Substitutions in an antibody Fv against a DUF4911 protein

The target is a DUF4911 domain-containing protein from Saganbacteria.

Target sequence: MKNSIDYYIKVPAKDIHFWCPFFEAFEGMLVLRTPNPPEGEIGILHISVSPDFKEQFEGEVKKHGLEFTNI

Starting Fv, numbered sequentially along each chain: VH: QVQLVESGPALVKPTQTLTLTCSFSGFSLSDSEIGVSWIRQPPGKALEWLALITSFDGKSYSSSLKTRLTISKDTSKSQVVLTMTNMDPVDTATYYCARLIINPETRSFYLDLWGRGTLVTVSS VL: QPVLTQPPSASGTPGQRVTISCSGSSSFFENSPISWYQQVPGTAPKLLIYGNSNRASGVPDRFSGSKSATSASLAISGLQSEDEADYYCAAFDGSGSRETVFGGGTKLTVL

A model of the two together, with the target as the first chain:
């Protein structure tokens, strides 16, 4: 994926079993990188997004009340 | 009203490839929270999940049947297609397609509406 | 490969409360919400419960679901002859194989 945009998203660790496959459903437009093991109650998803999907991806994150973070 | 209908051959010979089509109406595969799954049930036996496809072309297959299955969609025709290679008499079953709901509020994936099923018999 | 286990059969008399159980391997089961399906003989399955305890549209409130760390249950109160069917629990293995796992099913007989 050329010129991808990297995002880091905080999710509750207990919900990783849902959010990982949820974002994997967009396989053609983003790549879910292997997440680091959760540190306590918070997990971090590393997602590389095609520029063409940027607006829709950010909309999905906001729609579900998820938080972007900087590592 | 939301509806799914399975279609395909009723009889298939061993080694042949089965192609099944799920035609649906009342919803579209354009929402990130929707997909279609295929499930089969041999006569008198339990349900066995086969595959799923999501609106954004995410795919997953049964681990035991993965090398024999291919799932695809045609959003413009409201269709999902399952192909299963190298059919055997043990694959005789009723094949169902069902709408997959990906529900972020309950953190769950579930099948909220099922087609009536189509019986596929594999016999020489 | 994750497995969901159900008793093969259950029975009750009209008006009674019947409970059908579902259990599975620890991490898979603890993390995965359960759904329940009813299959009347000769028909397609019908969703009853999703997300452990939420009733699907049109399902009577005498059907209820619950889940603990070690077991999930479908309860049917005020049992009726029309409830005679096969019942399946299911869960999506979101941390592993990314597939839906069905239990083996429970045949409920109304005596």
């Amino acid at each position: 994926m050329k010129n991808s945009i990297d995002y880091y998203i905080k999710v509750p660790a207990k919900d990783i079993h849902f959010w990982c496959p949820f974002f994997e459903a967009f396989e053609g437009m983003l790549v879910l990188r292997t997440p680091n093991p959760p540190e306590g109650e918070i997990g971090i998803l590393h997602i590389s997004v095609s520029p063409d999907f940027k607006e829709q991806f950010e909309g999905e994150v906001k729609k579900h009340g998820l938080e972007f973070t900087n590592i | 009203q939301v509806q799914l209908v399975e279609s395909g051959p009723a009889l298939v010979k061993p080694t042949q490839t089965l192609t099944l089509t799920c035609s649906f109406s009342g919803f579209s595969l354009s929402d990130s929270e929707i997909g279609v799954s295929w499930i089969r049930q041999p006569p008198g036996k339990a349900l066995e999940w086969l595959a799923l496809i999501t609106s954004f072309d995410g795919k997953s297959y049964s681990s035991s049947l993965k090398t024999r299955l291919t799932i695809s969609k045609d959003t413009s025709k409201s269709q999902v297609v399952l192909t299963m290679t190298n059919m055997d008499p043990v694959d005789t079953a009723t094949y169902y397609c069902a709408r997959l709901i990906i529900n972020p509020e309950t953190r769950s994936f579930y099948l909220d509406l099922w087609g009536r099923g189509t019986l596929v018999t594999v016999s020489s | 490969q994750p497995v969901l286990t159900q008793p093969p059969s259950a029975s009750g008399t009209p008006g009674q409360r019947v409970t059908i159980s579902c259990s599975g391997s620890s991490s898979f089961f603890e993390n995965s919400p359960i759904s329940w399906y009813q299959q009347v003989p000769g028909t397609a399955p019908k969703l009853l419960i999703y997300g452990n305890s939420n009733r699907a549209s049109g399902v009577p409130d005498r059907f209820s679901g619950s889940k603990s760390a070690t077991s999930a249950s479908l309860a049917i109160s005020g049992l009726q002859s029309e409830d005679e069917a096969d019942y399946y629990c299911a869960a999506f293995d979101g941390s592993g194989s990314r597939e839906t796992v069905f239990g083996g099913g429970t045949k409920l007989t109304v005596l």

All structures, and all verdicts on whether a substitution helps or harms binding, are computed rather than measured.

1. Light Gly94 in CDR-L3 grazes target His17 and Pro21, and light Ser95 grazes the same histidine. How does light Gly94→Ile + light Ser95→Gly fare?

Prediction: It ranks far lower than the starting Fv, which remains the reference, the best design so far. No reliable binding pose emerges. Isoleucine may crowd the loop, or moving the glycine may change its shape.

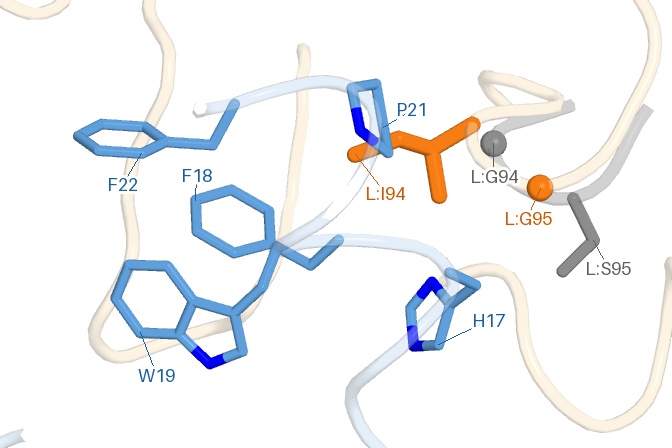
Light Gly94→Ile + light Ser95→Gly, overlaid on the reference pose, with old side chains gray, new ones orange, and target His17, Phe18, Trp19, Pro21 and Phe22 blue. In every panel, a dashed line is a polar contact in that particular model; the text counts only contacts that most of the models share.

2. Heavy Ser32 in CDR-H1 touches target Phe26 and hydrogen-bonds to target Glu60, while heavy Pro104 in CDR-H3 nestles against target Phe18, Trp19 and His64. What follows from heavy Ser32→Gly + heavy Pro104→Leu?

Prediction: The pair is computed to be highly unfavorable, and the Fv cannot be placed with confidence. Both substitutions free the backbone, which may loosen two contact loops.

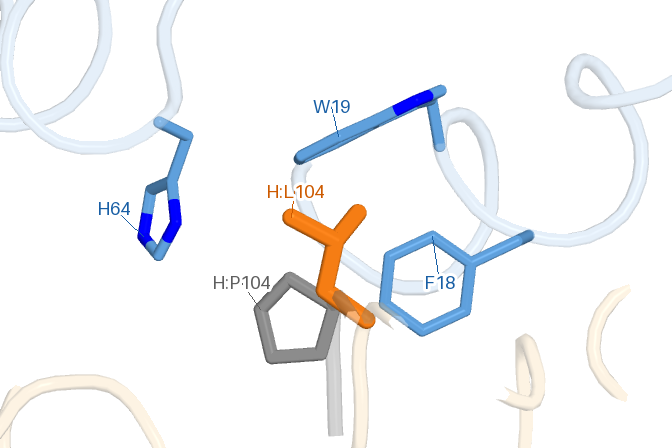
Heavy Pro104→Leu beside target Phe18, Trp19 and His64.

3. In CDR-H3, heavy Asn103 brushes target Phe18, and heavy Phe109 rests on target Phe18 and Pro21. Where does heavy Asn103→Asp + heavy Phe109→Tyr rank?

Prediction: It ranks higher and becomes the reference. The aspartate stays peripheral, while the tyrosine keeps the ring contacts and adds a hydrogen bond to the backbone of target Phe22, a plausible but unisolated source of the gain. Elsewhere, heavy Asp31 forms a salt bridge with target Lys63, heavy Ser32 meets target Phe22, and heavy Phe56 makes a backbone hydrogen bond with target Glu27. Heavy Glu33 and Thr54 lose hydrogen bonds to target His64 and Ala25, respectively.

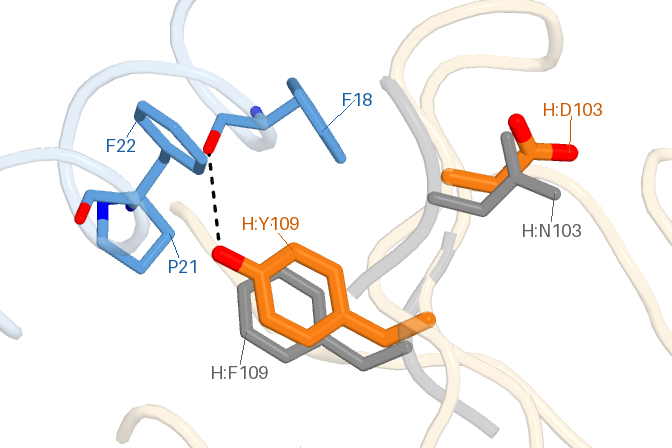
Heavy Asn103→Asp + heavy Phe109→Tyr with target Phe18, Pro21 and Phe22.

4. Heavy Phe56 in CDR-H2 lies against target Phe26 and Met29. Light Arg98 in CDR-L3 touches target Pro21 and forms a salt bridge with target Glu24. What does heavy Phe56→Trp + light Arg98→Lys do?

Prediction: It is predicted to weaken binding. Lysine preserves the arginine's contacts. Tryptophan keeps target Phe26 and reaches target Gln56 and Glu60, but loses target Met29 and the backbone bond to target Glu27, suggesting that the larger ring shifts the loop.

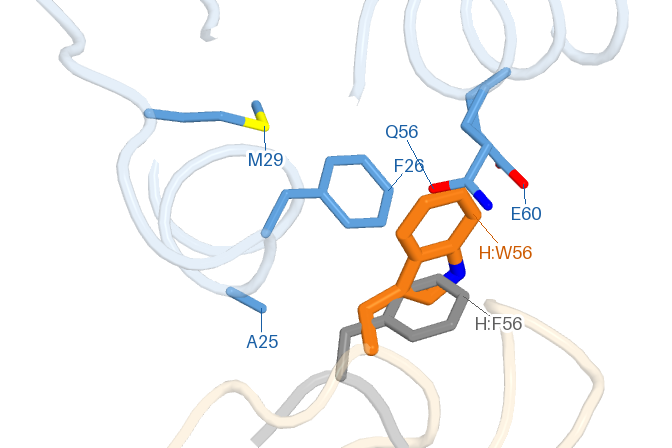
Heavy Phe56→Trp among target Ala25, Phe26, Met29, Gln56 and Glu60.

5. Heavy Phe56 presents its ring to target Phe26 and Met29, as heavy Tyr109 does to target Phe18 and Pro21. What happens with the aliphatic pair heavy Phe56→Leu + heavy Tyr109→Ile?

Prediction: The design ranks far worse and yields no trustworthy pose. Isoleucine has neither the tyrosine's flat ring nor its hydroxyl, a likely cost, although the leucine may contribute.

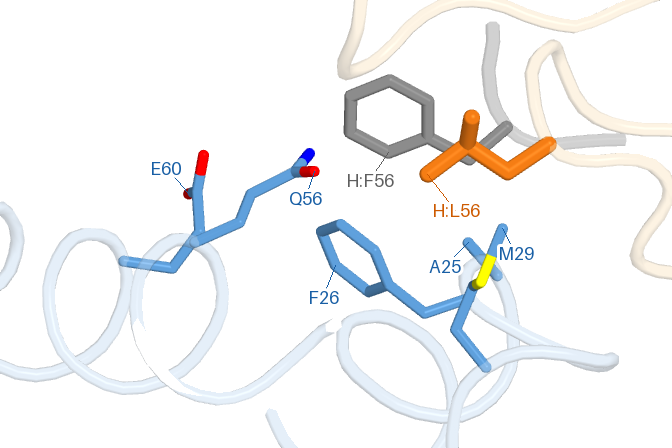
Heavy Phe56→Leu with target Ala25, Phe26, Met29, Gln56 and Glu60.

6. Heavy Gly58 in CDR-H2 shares a backbone hydrogen bond with target Ala25, and light Arg98 engages target Pro21 and Glu24. How does heavy Gly58→Lys + light Arg98→Thr compare?

Prediction: It ranks far below the reference. Lysine touches target Ala25 and forms a salt bridge with target Glu27, but the backbone bond disappears, and threonine makes no lasting contact. The salt bridge from heavy Asp31 also goes. The new charge pair apparently cannot repay these losses.

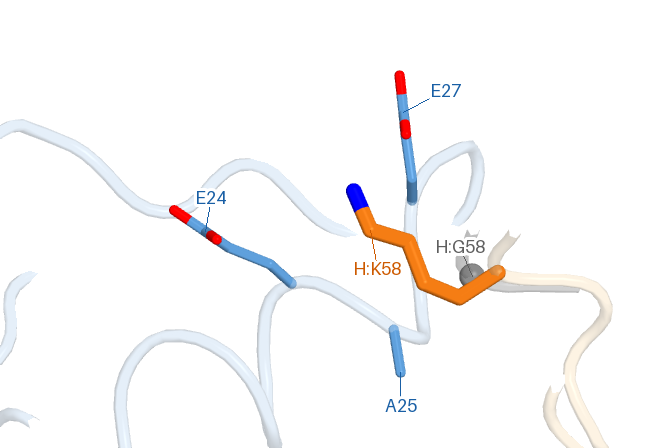
Heavy Gly58→Lys near target Glu24, Ala25 and Glu27.

7. Heavy Pro104 contacts target Phe18, Trp19 and His64, and heavy Tyr109 contacts target Phe18, Pro21 and Phe22. What is the effect of heavy Pro104→Ala + heavy Tyr109→Leu?

Prediction: Binding is predicted to weaken greatly. Alanine misses target Trp19, and leucine retains only target Phe18. Heavy Glu33 regains its bond to target His64 but sits near the like-charged target Glu60. Thinner coverage of the target's aromatic helix probably explains much of the drop.

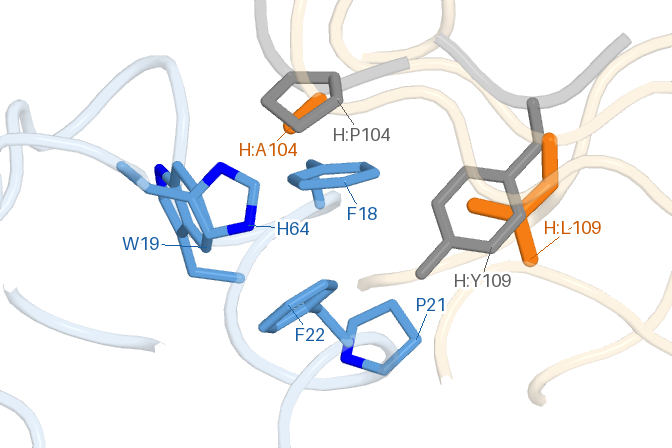
Heavy Pro104→Ala + heavy Tyr109→Leu with target Phe18, Trp19, Pro21, Phe22 and His64.

8. Heavy Gly58 bonds to the backbone of target Ala25, while heavy Ser108 in CDR-H3 only skims target Phe18. How does heavy Gly58→Asp + heavy Ser108→Thr rank?

Prediction: It ranks far lower, and its placement is uncertain. Aspartate could be repelled by target Glu24 and Glu27, but since the lysine design also fell, a need for glycine's small size or flexibility fits both results better.

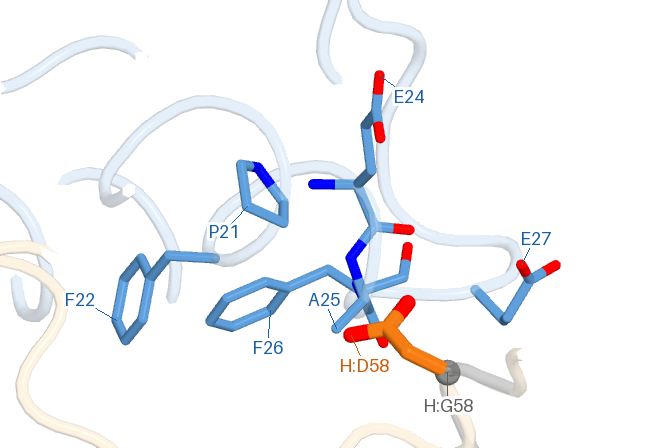
Heavy Gly58→Asp, overlaid on the reference pose, with target Pro21, Phe22, Glu24, Ala25, Phe26 and Glu27.

9. Heavy Asp57 in CDR-H2 makes glancing contact with target Ala25 and Glu27, as light Ser95 does with target His17. What comes of heavy Asp57→His + light Ser95→Pro?

Prediction: The combination is computed to be unfavorable. The new histidine remains marginal. The proline settles against target His17, but light Pro33 loses that contact, and heavy Phe56 loses its backbone bond to target Glu27. These losses may outweigh the added packing.

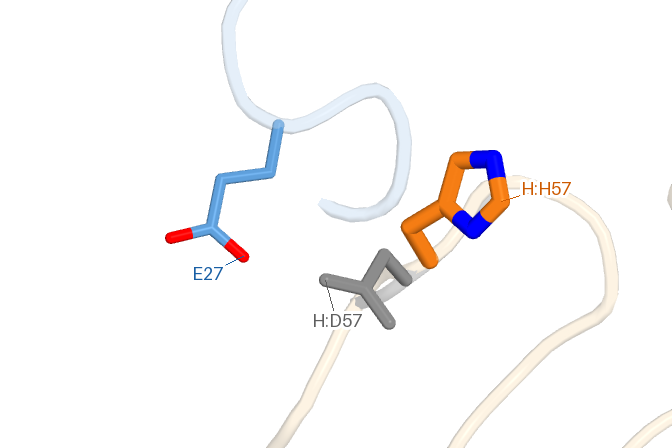
Heavy Asp57→His beside target Glu27.

10. Light Gly94 and Ser95 sit at the fringe of target His17, with the glycine also near target Pro21. What does light Gly94→Asp + light Ser95→Gly bring?

Prediction: The design ranks far worse, with no dependable pose. An acidic side chain fares like the hydrophobic one in design 1, hinting at a problem of space or loop shape, though both designs also share light Ser95→Gly.

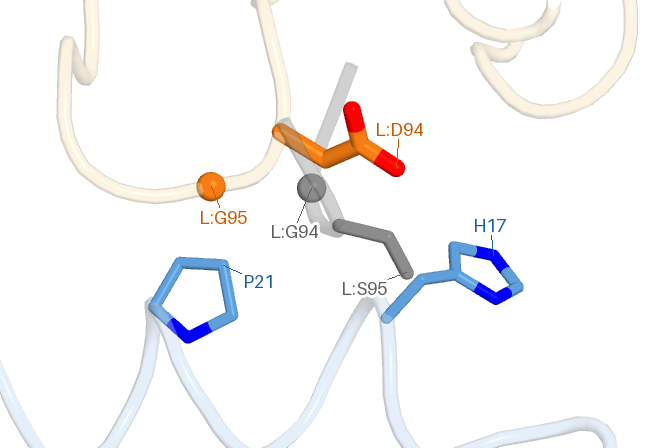
Light Gly94→Asp + light Ser95→Gly near target His17 and Pro21.

11. Heavy Ser32 touches target Phe22 and hydrogen-bonds to target Glu60. Heavy Arg107 in CDR-H3 lies along target Phe18 and forms a salt bridge with target Asp15. How does heavy Ser32→Met + heavy Arg107→Leu fare?

Prediction: It ranks lower. Methionine reaches target Phe26, Phe53, Gln56 and Glu60, and leucine still touches target Asp15 and Phe18, but the hydrogen bond and salt bridge are gone. Nonpolar side chains probably suit these acidic neighbors poorly.

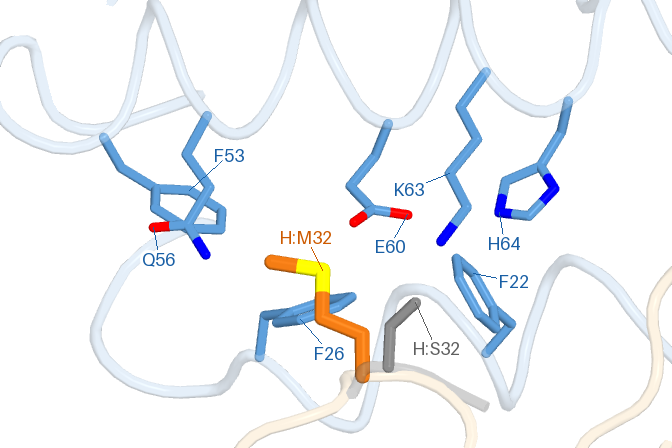
Heavy Ser32→Met among target Phe22, Phe26, Phe53, Gln56, Glu60, Lys63 and His64.

12. Heavy Asp31 in CDR-H1 pairs with target Lys63, and light Gly94 grazes target His17 and Pro21. What is expected of heavy Asp31→Trp + light Gly94→Gln?

Prediction: Much weaker binding is predicted, and no convincing complex forms. Tryptophan cannot keep the salt bridge, and light position 94 again acquires a side chain. Either could be responsible.

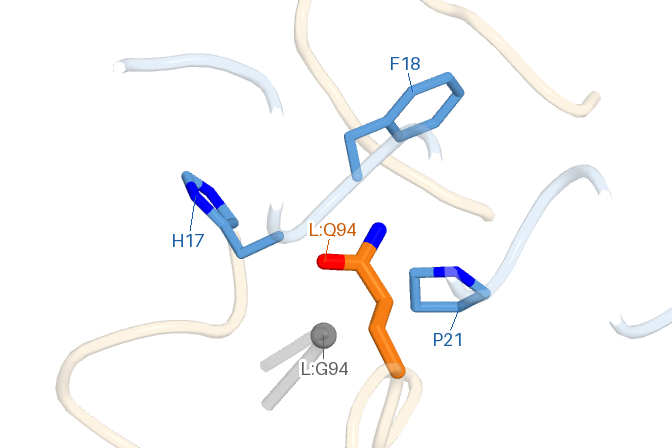
Light Gly94→Gln with target His17, Phe18 and Pro21.

13. Heavy Ser32 contacts target Phe22 and Glu60, while heavy Phe56 contacts target Phe26, Met29 and the Glu27 backbone. Where does heavy Ser32→Gln + heavy Phe56→Thr rank?

Prediction: It ranks better and becomes the reference. Glutamine exchanges the serine's contacts for a hydrogen bond to target Lys63, which loses its salt bridge with heavy Asp31. Threonine gives up target Met29, keeps the other contacts and adds a hydrogen bond to the backbone of target Ala25. Hydrogen bonding may matter more here than bulk, though neither substitution is tested alone.

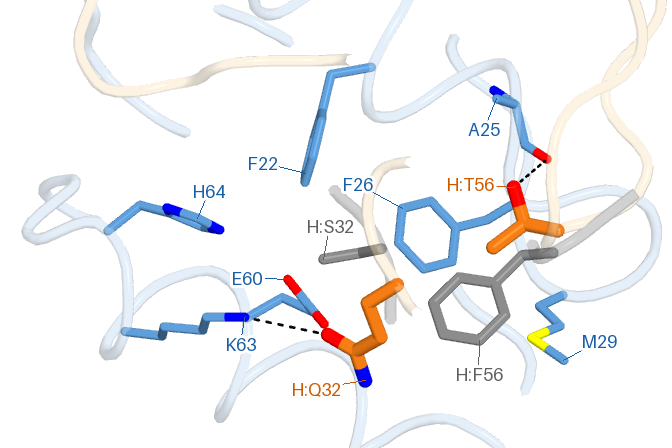
Heavy Ser32→Gln + heavy Phe56→Thr with target Phe22, Ala25, Phe26, Met29, Glu60, Lys63 and His64.

14. Heavy Arg107 now lies against target Asp15, Phe18 and Trp19, retaining its salt bridge, and light Pro33 in CDR-L1 rests on target His17. What does heavy Arg107→Lys + light Pro33→Met do?

Prediction: The pair is computed to be favorable and is carried into the reference. Lysine touches the same residues without the salt bridge, and methionine hardly reaches target His17. The contacts do not explain the gain.

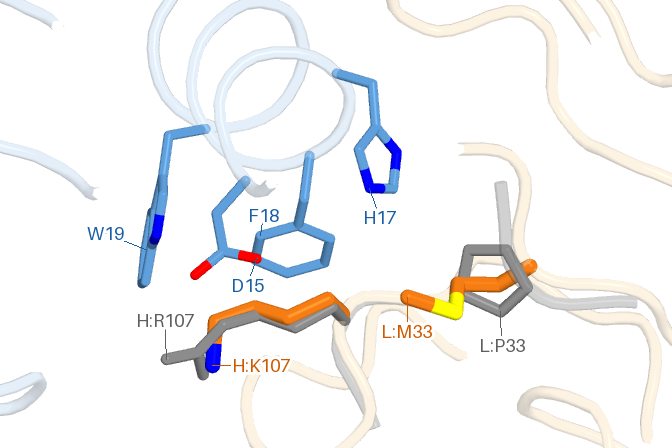
Heavy Arg107→Lys + light Pro33→Met near target Asp15, His17, Phe18 and Trp19.

15. Heavy Lys107 touches target Asp15, Phe18 and Trp19. Heavy Tyr109 covers target Phe18 and Pro21 and hydrogen-bonds to the backbone of target Phe18 and Phe22. How does heavy Lys107→Arg + heavy Tyr109→Leu compare?

Prediction: It ranks far lower and has no reliable pose. Because earlier references accommodate the arginine, losing the tyrosine is the likelier cause, consistent with designs 5 and 7.

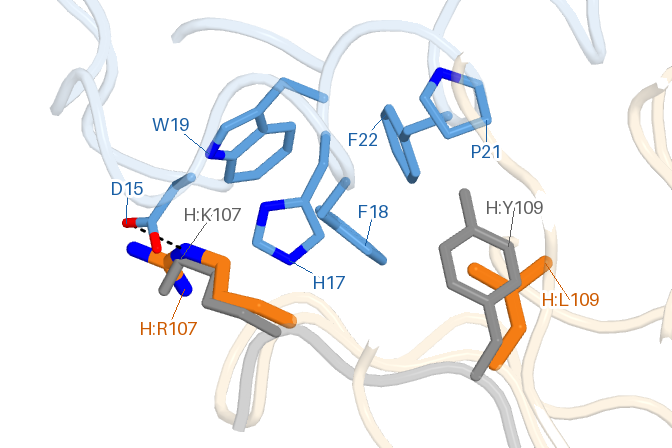
Heavy Lys107→Arg + heavy Tyr109→Leu with target Asp15, His17, Phe18, Trp19, Pro21 and Phe22.

Design 14 is the best overall, ranking far higher than the start with a confidently predicted interface. It carries heavy Ser32→Gln + heavy Phe56→Thr + heavy Asn103→Asp + heavy Arg107→Lys + heavy Phe109→Tyr + light Pro33→Met.

Final sequence: VH: QVQLVESGPALVKPTQTLTLTCSFSGFSLSDQEIGVSWIRQPPGKALEWLALITSTDGKSYSSSLKTRLTISKDTSKSQVVLTMTNMDPVDTATYYCARLIIDPETKSYYLDLWGRGTLVTVSS VL: QPVLTQPPSASGTPGQRVTISCSGSSSFFENSMISWYQQVPGTAPKLLIYGNSNRASGVPDRFSGSKSATSASLAISGLQSEDEADYYCAAFDGSGSRETVFGGGTKLTVL

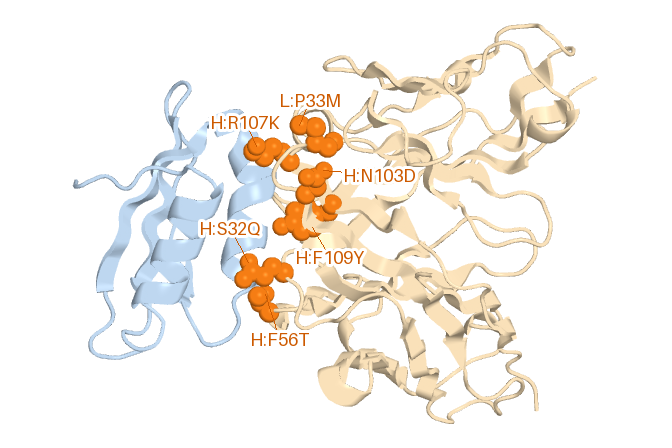
The whole final complex, with the target pale blue, the binder pale orange and side chains that differ from the start as orange spheres.

The predictions favor a binder that covers the helical patch of target Phe18, Trp19, Pro21 and Phe22. This calls for nonpolar heavy Ile102, heavy Pro104 and light Phe92, a long basic side chain at heavy 107, and an aromatic ring at heavy 109, preferably tyrosine with its hydroxyl.

Along target Ala25 to Glu27, they favor hydrogen bonds to the backbone from small residues, heavy Thr56 and Gly58. Polar partners complete the interface: light Arg98 pairs with target Glu24, heavy Glu33 with target Lys63 and His64, and the backbone of light Asn31 with target His17.

The predictions argue against aliphatic residues at heavy 109 and against replacing heavy Pro104, heavy Gly58 or light Gly94. Since every design changes two residues, these preferences for single positions remain inferences.